A methionine flanked by leucines and an isoleucine marks the site considered here, a hydrophobic helical surface near the C-terminus of NrdR, a transcriptional repressor from Staphylococcus aureus.

The target sequence is MKCPKCNSTQSKVVDSRHADELNAIRRRRECENCGTRFTTFEHIEVSQLIVVKKDGTREQFSREKILNGLVRSCEKRPVRYQQLEDITNKVEWQLRDEGHTEVSSRDIGEHVMNLLMHVDQVSYVRFASVYKEFKDVDQLLASMQGILSENKRSDA

The starting design, a 65-residue minibinder with two helices, is SEEEIKRRFPAAMREIIARLRYLLYRKKHSRSRRERARLQAEIERNVARGNRVMAEYYRRKMGLQ

Here is the predicted structure of the unmutated complex.
């Protein structure tokens, strides 16, 4: 890495700390040529992940698309933006951990639904209802009964 | 309109639940293959009705109407 002032590649680390918010190691460096101090971040390298859509179209995985979909699905719900970011991060991590280089949009939807059901039941049912029709009578009955139970439950 | 949603949609859902449970009971205890087919068709119509109610409920709650 090059000094931002003189372009020297000779620097020494004078401090290293975890930057937990960035999932990185933050390092203070001092240029051995000019003494300029600067900060660098060391990140884990991530592999490419390709999304295969229903029509066969292929695109690069985008956390912003998932997050934006969650924001729309949780509109006017008591769900914090940080919770939606956490779901997005967990979905990305789960998909990459499975080791596949390609995933279907359906696989992504299933991971989202599995996490969302533990955050907000209404948002989960909304996602499932808009995402796919209920074809199983028992699933439809359970979903409607869940809404009725939610409405009667005056959580104090 | 939030009060209307809380009033109208639970009633519609209760009606559909009761109807489907009744139809499923009738089908389970029917001895006639013709009657079971008729009941199955009515079950399918009420499932479609339930899906429309669910979709409309959430469209209104999301402010998409």

Every structure and binding outcome below is a computed prediction, and none comes from an assay.

At the start, the binder's Met13, Ile16 and Ile17 in helix 1 and Met54 in helix 2 gather around that methionine, target Met144. Helix 2 also sets Val47 against target Val137 and Leu140, and hydrogen-bonds through Asn51 to the backbone of target Phe134. Each mutant is made from, and compared with, the best design so far, called the reference.

With p.Gly50Leu/p.Met62Tyr, computed binding goes down. In helix 2 of the starting design, Gly50 grazes target Leu140 and Met62 rests on target Val130. The mutant cannot be placed reliably, so crowding by either larger side chain is only a possible explanation. Neither swap is kept.

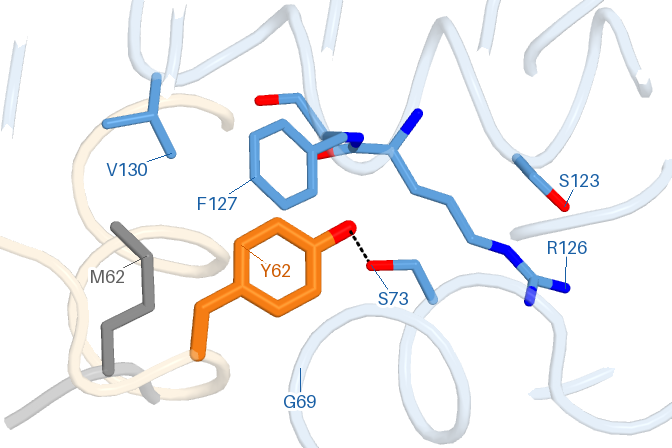
The p.Met62Tyr swap, with the old side chain in gray, the new in orange, and target residues including Ser73, Phe127 and Val130 in blue. Only one of the repeated predictions is pictured each time, with dashes for its possible hydrogen bonds; the text goes by what most predictions agree on, which may be fewer bonds.

The mutant p.Ile5Glu/p.Met13Leu/p.Tyr58Phe ranks higher and becomes the reference. Leu13 keeps methionine's hydrophobic contacts with target Met144, Ile147 and Leu148. Phe58, lacking the hydroxyl, leaves target Ser129 but stays on Arg126 and Ile147, while position 5 has no lasting partner before or after. Elsewhere, binder Lys61 gains a salt bridge to target Glu75. No single swap can be credited.

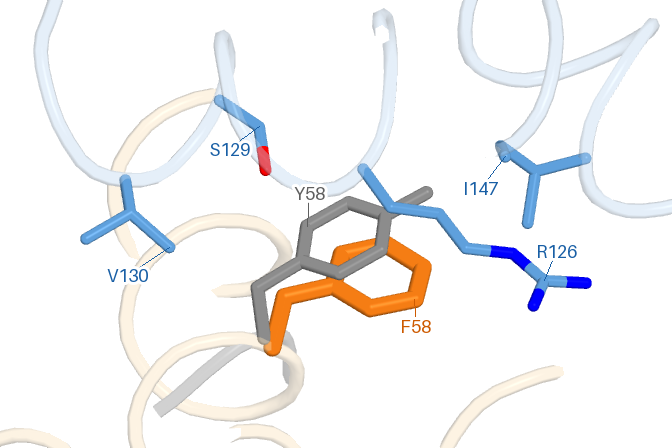
The p.Tyr58Phe swap beside target Arg126, Ser129, Val130 and Ile147.

For p.Arg14Tyr/p.Ile16Leu/p.Ala55His, computed binding falls sharply. In the reference, Arg14 and Ile16 of helix 1 lie against target Leu148 and Met144 respectively, and Ala55 of helix 2 skims target Ser129 and Val130. No dependable complex emerges to show which swap does the damage.

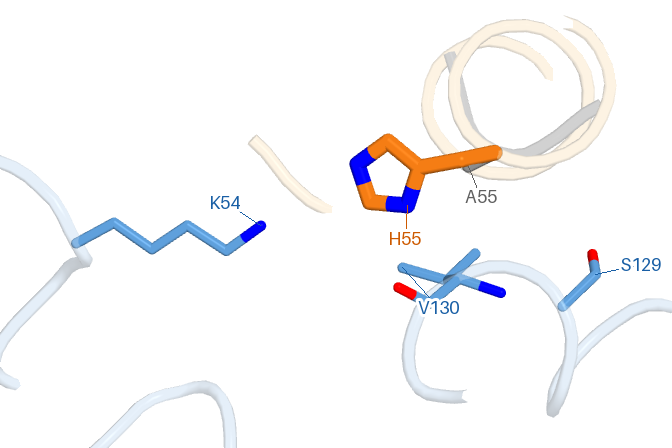
The p.Ala55His swap with target Lys54, Ser129 and Val130.

A design carrying p.Lys6Asn/p.Met62Asn is expected to be a weaker binder. Asn6 removes a positive charge near target Lys76, but Asn62 gives up methionine's packing on target Ser73, Phe127 and Val130. The binder shifts, and its Asn51 loses the hydrogen bond to target Phe134. A short polar side chain probably covers the patch beneath position 62 poorly.

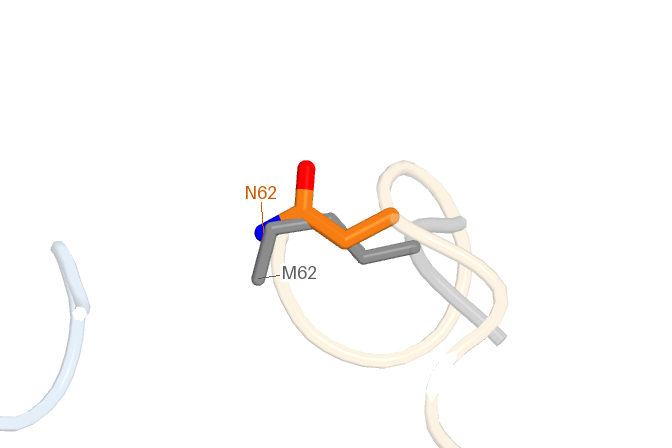
The p.Met62Asn swap, with the old binder laid onto the new pose.

The pair p.Asn51His/p.Gly63Trp ranks far lower. It replaces the amide that bonds to the backbone of target Phe134, along with a loop glycine just within reach of target Arg72. The resulting placement is uncertain. Histidine may miss the hydrogen-bond geometry, or tryptophan may strain the loop.

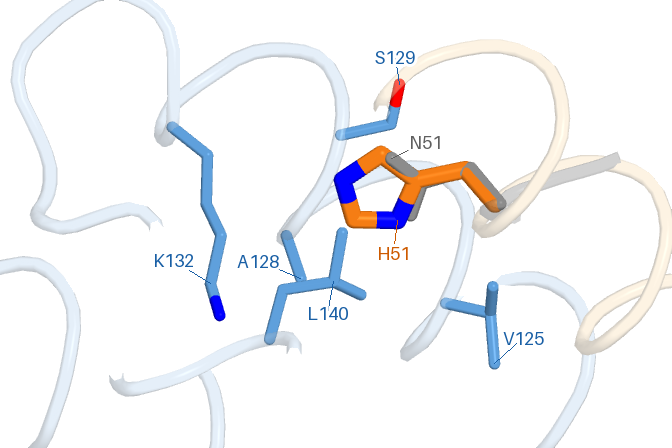
The p.Asn51His swap near target Ala128, Ser129, Lys132 and Leu140.

With p.Phe58Trp/p.Met62Asp, computed binding drops steeply. Phe58 ordinarily lies on target Arg126 and Ile147, with Met62 a turn away on target Phe127 and Val130. Enlarging the ring while putting a carboxylate against nonpolar surface plausibly disrupts this end of helix 2, though there is no trustworthy pose to confirm it.

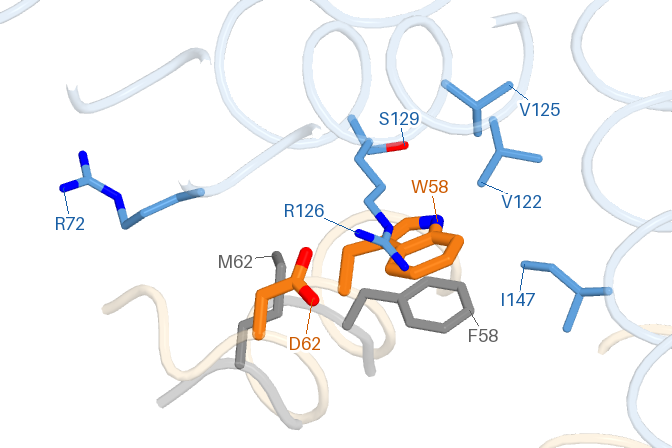
The p.Phe58Trp/p.Met62Asp swaps with target Arg72, Arg126, Ser129 and Ile147.

The mutant p.Val47Ala/p.Phe58Tyr/p.Met62Phe ranks lower. Along helix 2, it shortens the valine touching target Val137 and Leu140, restores the hydroxyl near target Arg126, and substitutes a rigid ring for the flexible methionine on target Val130. Lost valine packing may contribute, but the new contacts are unresolved.

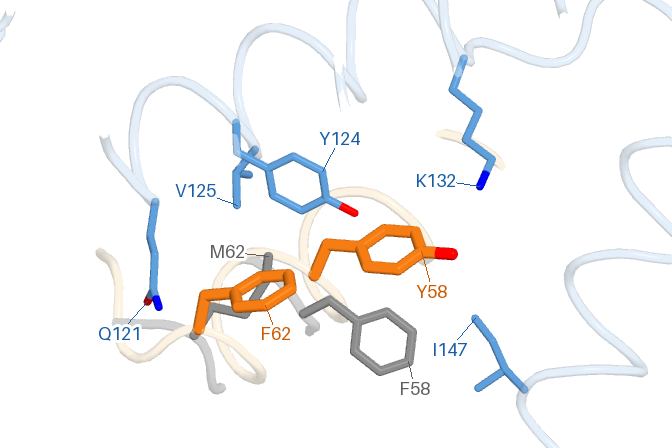
The p.Phe58Tyr/p.Met62Phe swaps with target Tyr124, Val125 and Ile147.

On making p.Ile17Asp/p.Gly50Ala, computed binding goes up, and both swaps are carried forward. The new methyl of Ala50 settles on target Leu140, which glycine only brushes. Asp17 surrenders most of isoleucine's contact with target Leu141 and Met144, while binder Arg21 comes to rest on Leu141. Filling a small gap at position 50 is a reasonable explanation, but the two effects are not separated.

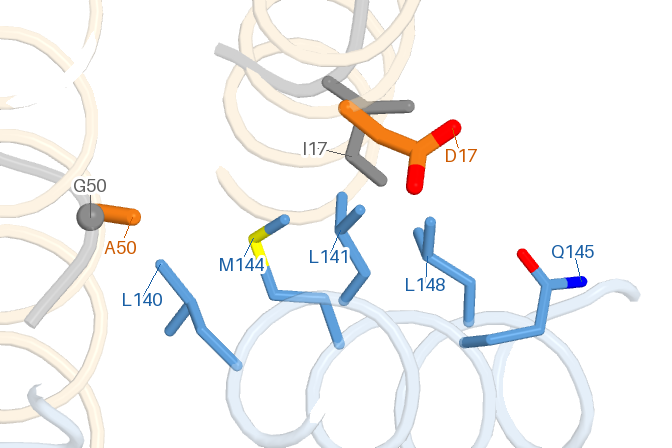
The p.Ile17Asp/p.Gly50Ala swaps facing target Leu140, Leu141, Met144 and Gln145.

Against this new reference, p.Phe58Tyr/p.Met62Phe is expected to bind more weakly. Tyr58 retains target Arg126 and Ile147, and Phe62 adds target Arg72 and Arg126 to methionine's partners. Binder Lys61 stops packing against target Glu75, but the contacts do not clearly account for the decline.

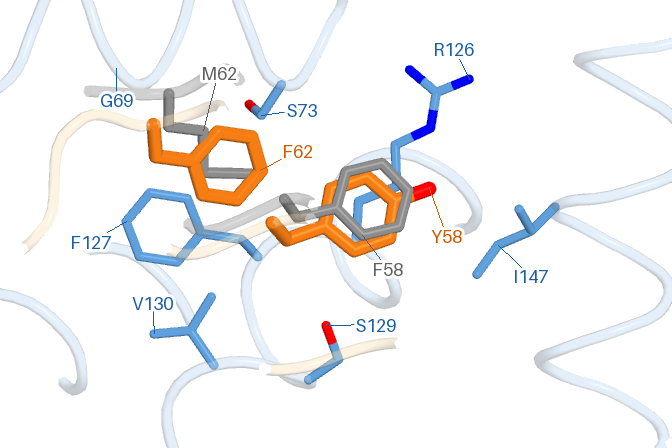
The p.Phe58Tyr/p.Met62Phe swaps among target Ser73, Arg126, Phe127, Val130 and Ile147.

The combination p.Ala55His/p.Met62Phe ranks higher and takes over as the reference. Where alanine scarcely reaches the target, His55 hydrogen-bonds to the backbone of target Ser129 and Val130 and leans on Val130. Phe62 spreads across target Arg72, Ser73, Arg126 and Val130. Since the preceding mutant also contains Phe62, the histidine's polar contacts seem the likelier source of the gain.

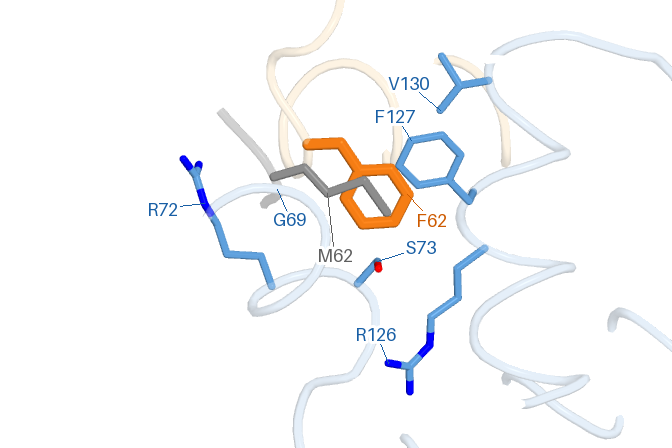
The p.Met62Phe swap beside target Arg72, Ser73, Arg126 and Val130.

With p.Lys6Glu/p.Phe58Tyr, computed binding is essentially unchanged, and the reference stands. Neither lysine nor glutamate at position 6 holds a steady contact here, and either ring at position 58 meets target Arg126 and Ile147. The hydroxyl appears to add little.

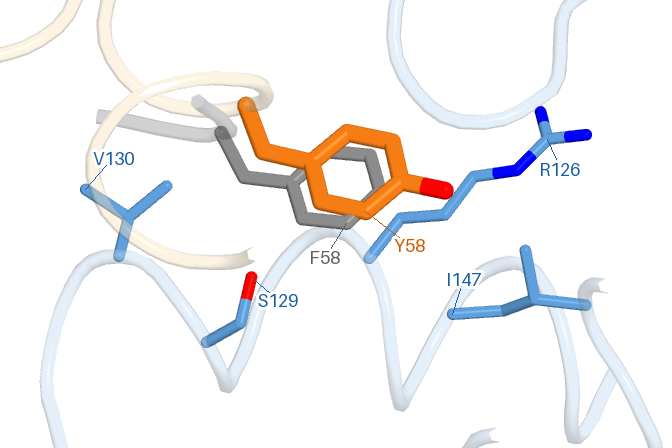
The p.Phe58Tyr swap with target Arg126, Ser129, Val130 and Ile147.

The swaps p.Leu20Ile/p.Val47Ala send computed binding down. Ile20 in helix 1 touches target Leu141 just as leucine does, whereas Ala47 in helix 2 hardly reaches target Leu140, against which valine packs. This points to the shortened side chain, in keeping with the earlier mutant containing Ala47.

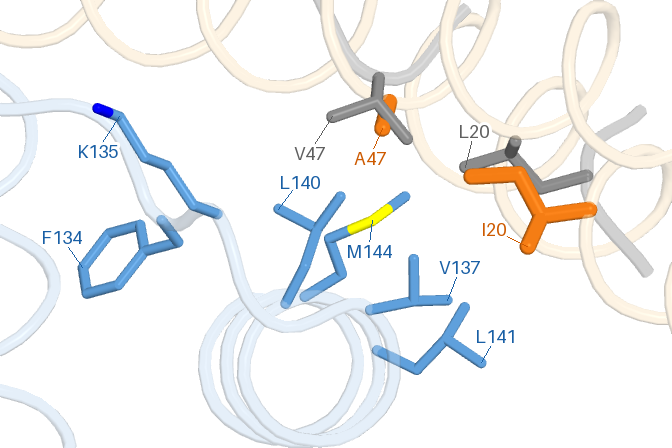
The p.Leu20Ile/p.Val47Ala swaps opposite target Val137, Leu140 and Leu141.

The mutant p.Pro10Tyr/p.Leu20Ile is expected to be a stronger binder and is adopted as the reference. Proline makes only glancing contact with target Leu148 and Asn151, while tyrosine lies against both and against Ile147. Ile20 again preserves the contact with target Leu141. The gain therefore probably comes from the broad aromatic ring extending the footprint of helix 1.

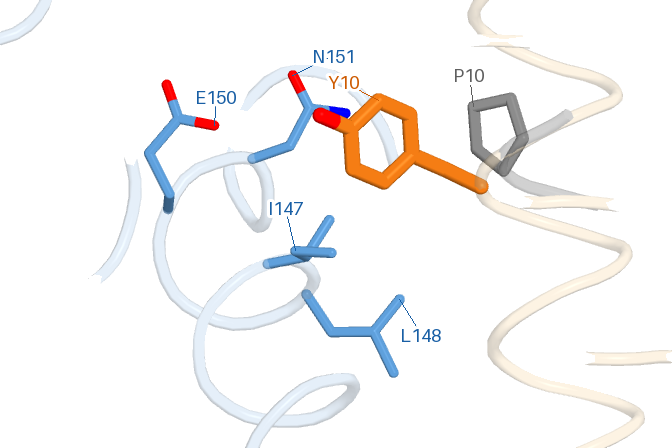
The p.Pro10Tyr swap next to target Ile147, Leu148, Glu150 and Asn151.

The pair p.Lys6Asn/p.Gln65Tyr ranks about level and is not retained. Asn6 removes the like charge near target Lys76. The terminal glutamine touches the target only lightly, whereas Tyr65 finds another patch, including target Val51, Ser62 and Ile108. That gain may be offset by losses, among them the salt bridge to target Glu75 and the bond from binder His55 to target Ser129.

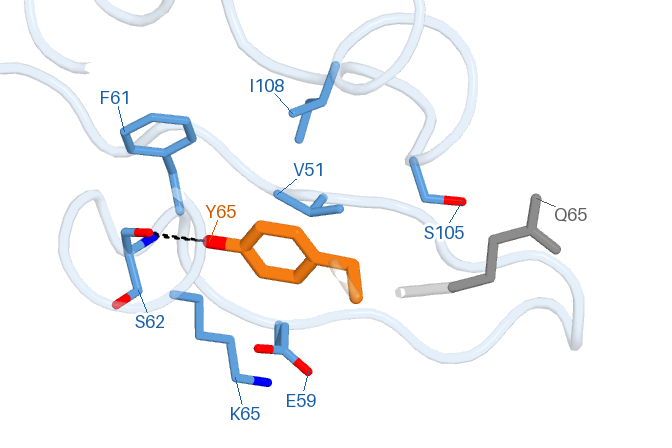
The p.Gln65Tyr swap with target Val51, Glu59, Ser62, Lys65 and Ile108.

For p.Leu13His/p.Arg14Lys/p.Asn51Tyr, the expectation is a much weaker binder. Polar histidine replaces the leucine nestled among target Met144, Ile147 and Leu148, lysine replaces the arginine on Leu148, and a bulky ring replaces the amide bonded to target Phe134. The swaps at 13 and 51 look the most disruptive chemically, but no credible pose distinguishes them.

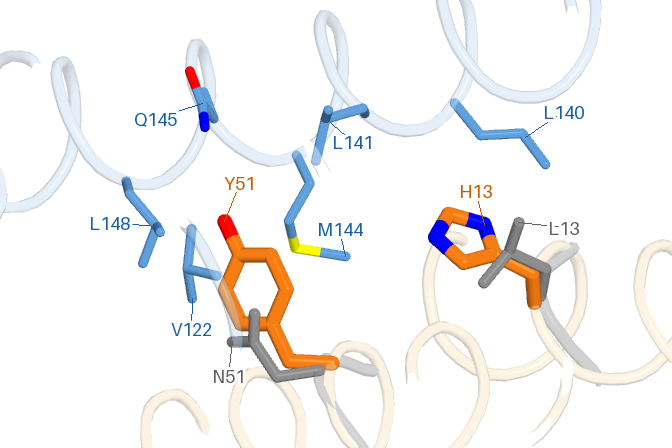
The p.Leu13His/p.Asn51Tyr swaps with target Leu140, Leu141, Met144 and Leu148.

With p.Arg7Gln/p.Ile20Glu, computed binding goes down a long way. Arg7 has no regular partner on the target, but Ile20 covers target Leu141. The mutant's position is poorly defined, and the likely cause is the cost of stripping water from a glutamate at a hydrophobic contact.

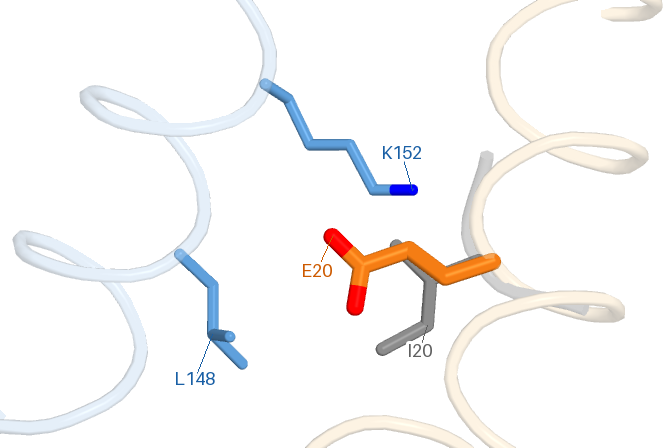
The p.Ile20Glu swap with target Leu148 and Lys152.

The mutant p.Arg14Ile/p.Leu24Trp/p.Asn51Tyr ranks far below the reference. It alters the helix 1 residues lying on target Leu148 and Val137 and again removes the amide bonded to target Phe134, leaving no convincing complex. Each mutant lacking Asn51 fares very badly, which suggests that this residue matters, although it is never changed alone.

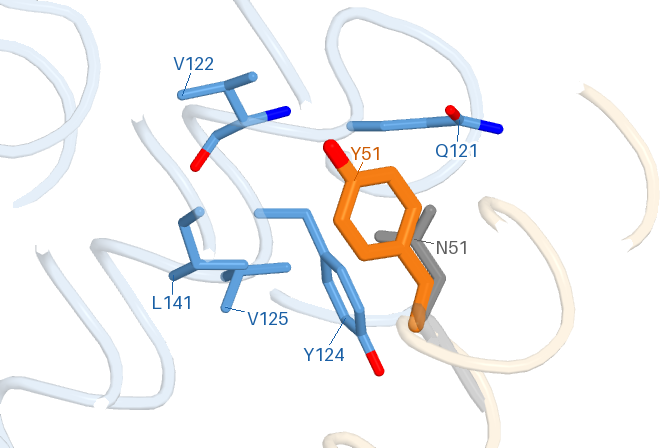
The p.Asn51Tyr swap near target Val122, Tyr124, Val125 and Leu141.

Computed binding with p.Glu56Asp/p.Phe58Tyr holds roughly steady, so the reference is unchanged. Neither acid at position 56 in helix 2 engages the target, and tyrosine takes up phenylalanine's place on target Arg126 and Ile147. Binder Glu2 gains a salt bridge to target Arg72, while binder His55 loses its bond to target Ser129.

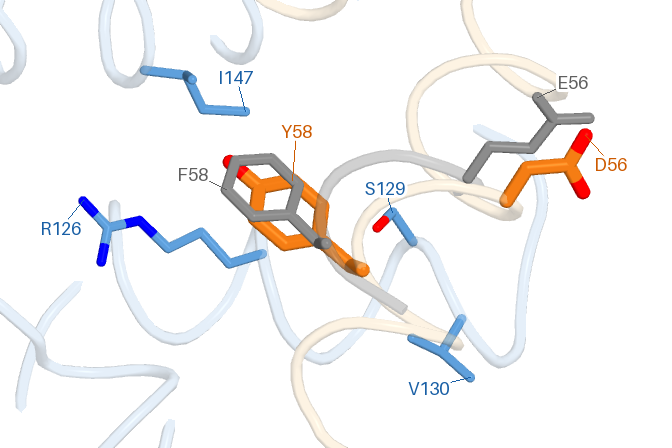
The p.Glu56Asp/p.Phe58Tyr swaps with target Arg126, Ser129, Val130 and Ile147.

A design with p.Asp17Thr/p.Ala50Gly/p.Phe62Arg ranks lower. In the current reference, Asp17 hydrogen-bonds to target Gln145 and packs against Met144 and Leu148, all of which threonine merely brushes. Gly50 lets go of target Leu140. Arg62 keeps a backbone hydrogen bond to target Arg72 but trades packing on Arg72, Ser73 and Arg126 for Phe127, perhaps repelled by the target's arginines. Any of these losses could contribute.

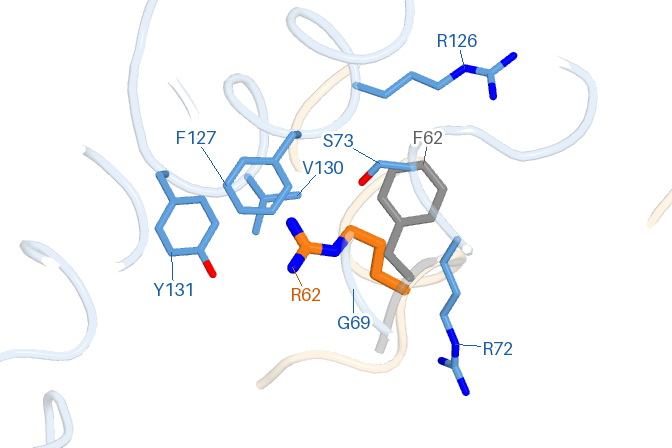
The p.Phe62Arg swap among target Arg72, Ser73, Arg126 and Phe127.

The best design overall is thus the reference established by p.Pro10Tyr/p.Leu20Ile. It carries p.Ile5Glu/p.Pro10Tyr/p.Met13Leu/p.Ile17Asp/p.Leu20Ile/p.Gly50Ala/p.Ala55His/p.Tyr58Phe/p.Met62Phe and ranks far higher than the start, with an interface predicted at moderate confidence.

Its sequence is SEEEEKRRFYAALREIDARIRYLLYRKKHSRSRRERARLQAEIERNVARANRVMHEYFRRKFGLQ

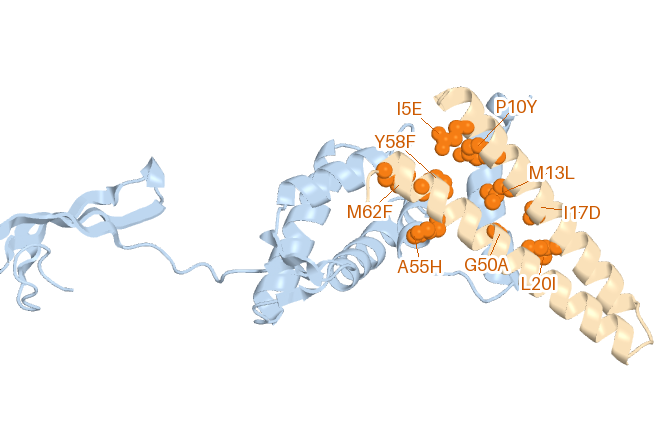
The whole final complex, with the target in pale blue, the binder in pale orange, and side chains that differ from the start as orange spheres.

Against NrdR, the predictions favor a binder that covers the hydrophobic stretch from target Val137 to Leu148. On the binder's helix 1, this means an aromatic ring at position 10 and aliphatic side chains at 13, 20 and 24, with room for aspartate at 17, where target Gln145 offers a hydrogen bond. On helix 2, it means valine at 47 and a small alanine at 50, both against target Leu140.

Further along helix 2, the favored residues are polar ones that reach the target's backbone, Asn51 to target Phe134 and His55 to target Ser129 and Val130. They are followed by phenylalanine or tyrosine at 58, a lysine at 61 paired with target Glu75, and a large nonpolar side chain, phenylalanine or methionine, at 62.

The predictions disfavor mutants that replace Asn51, shorten Val47, or put polar or charged side chains at 13, 20 or 62, while swaps at 6, 56 and 65 bring no evident benefit. Because every mutant combines several swaps, each of these preferences remains an inference.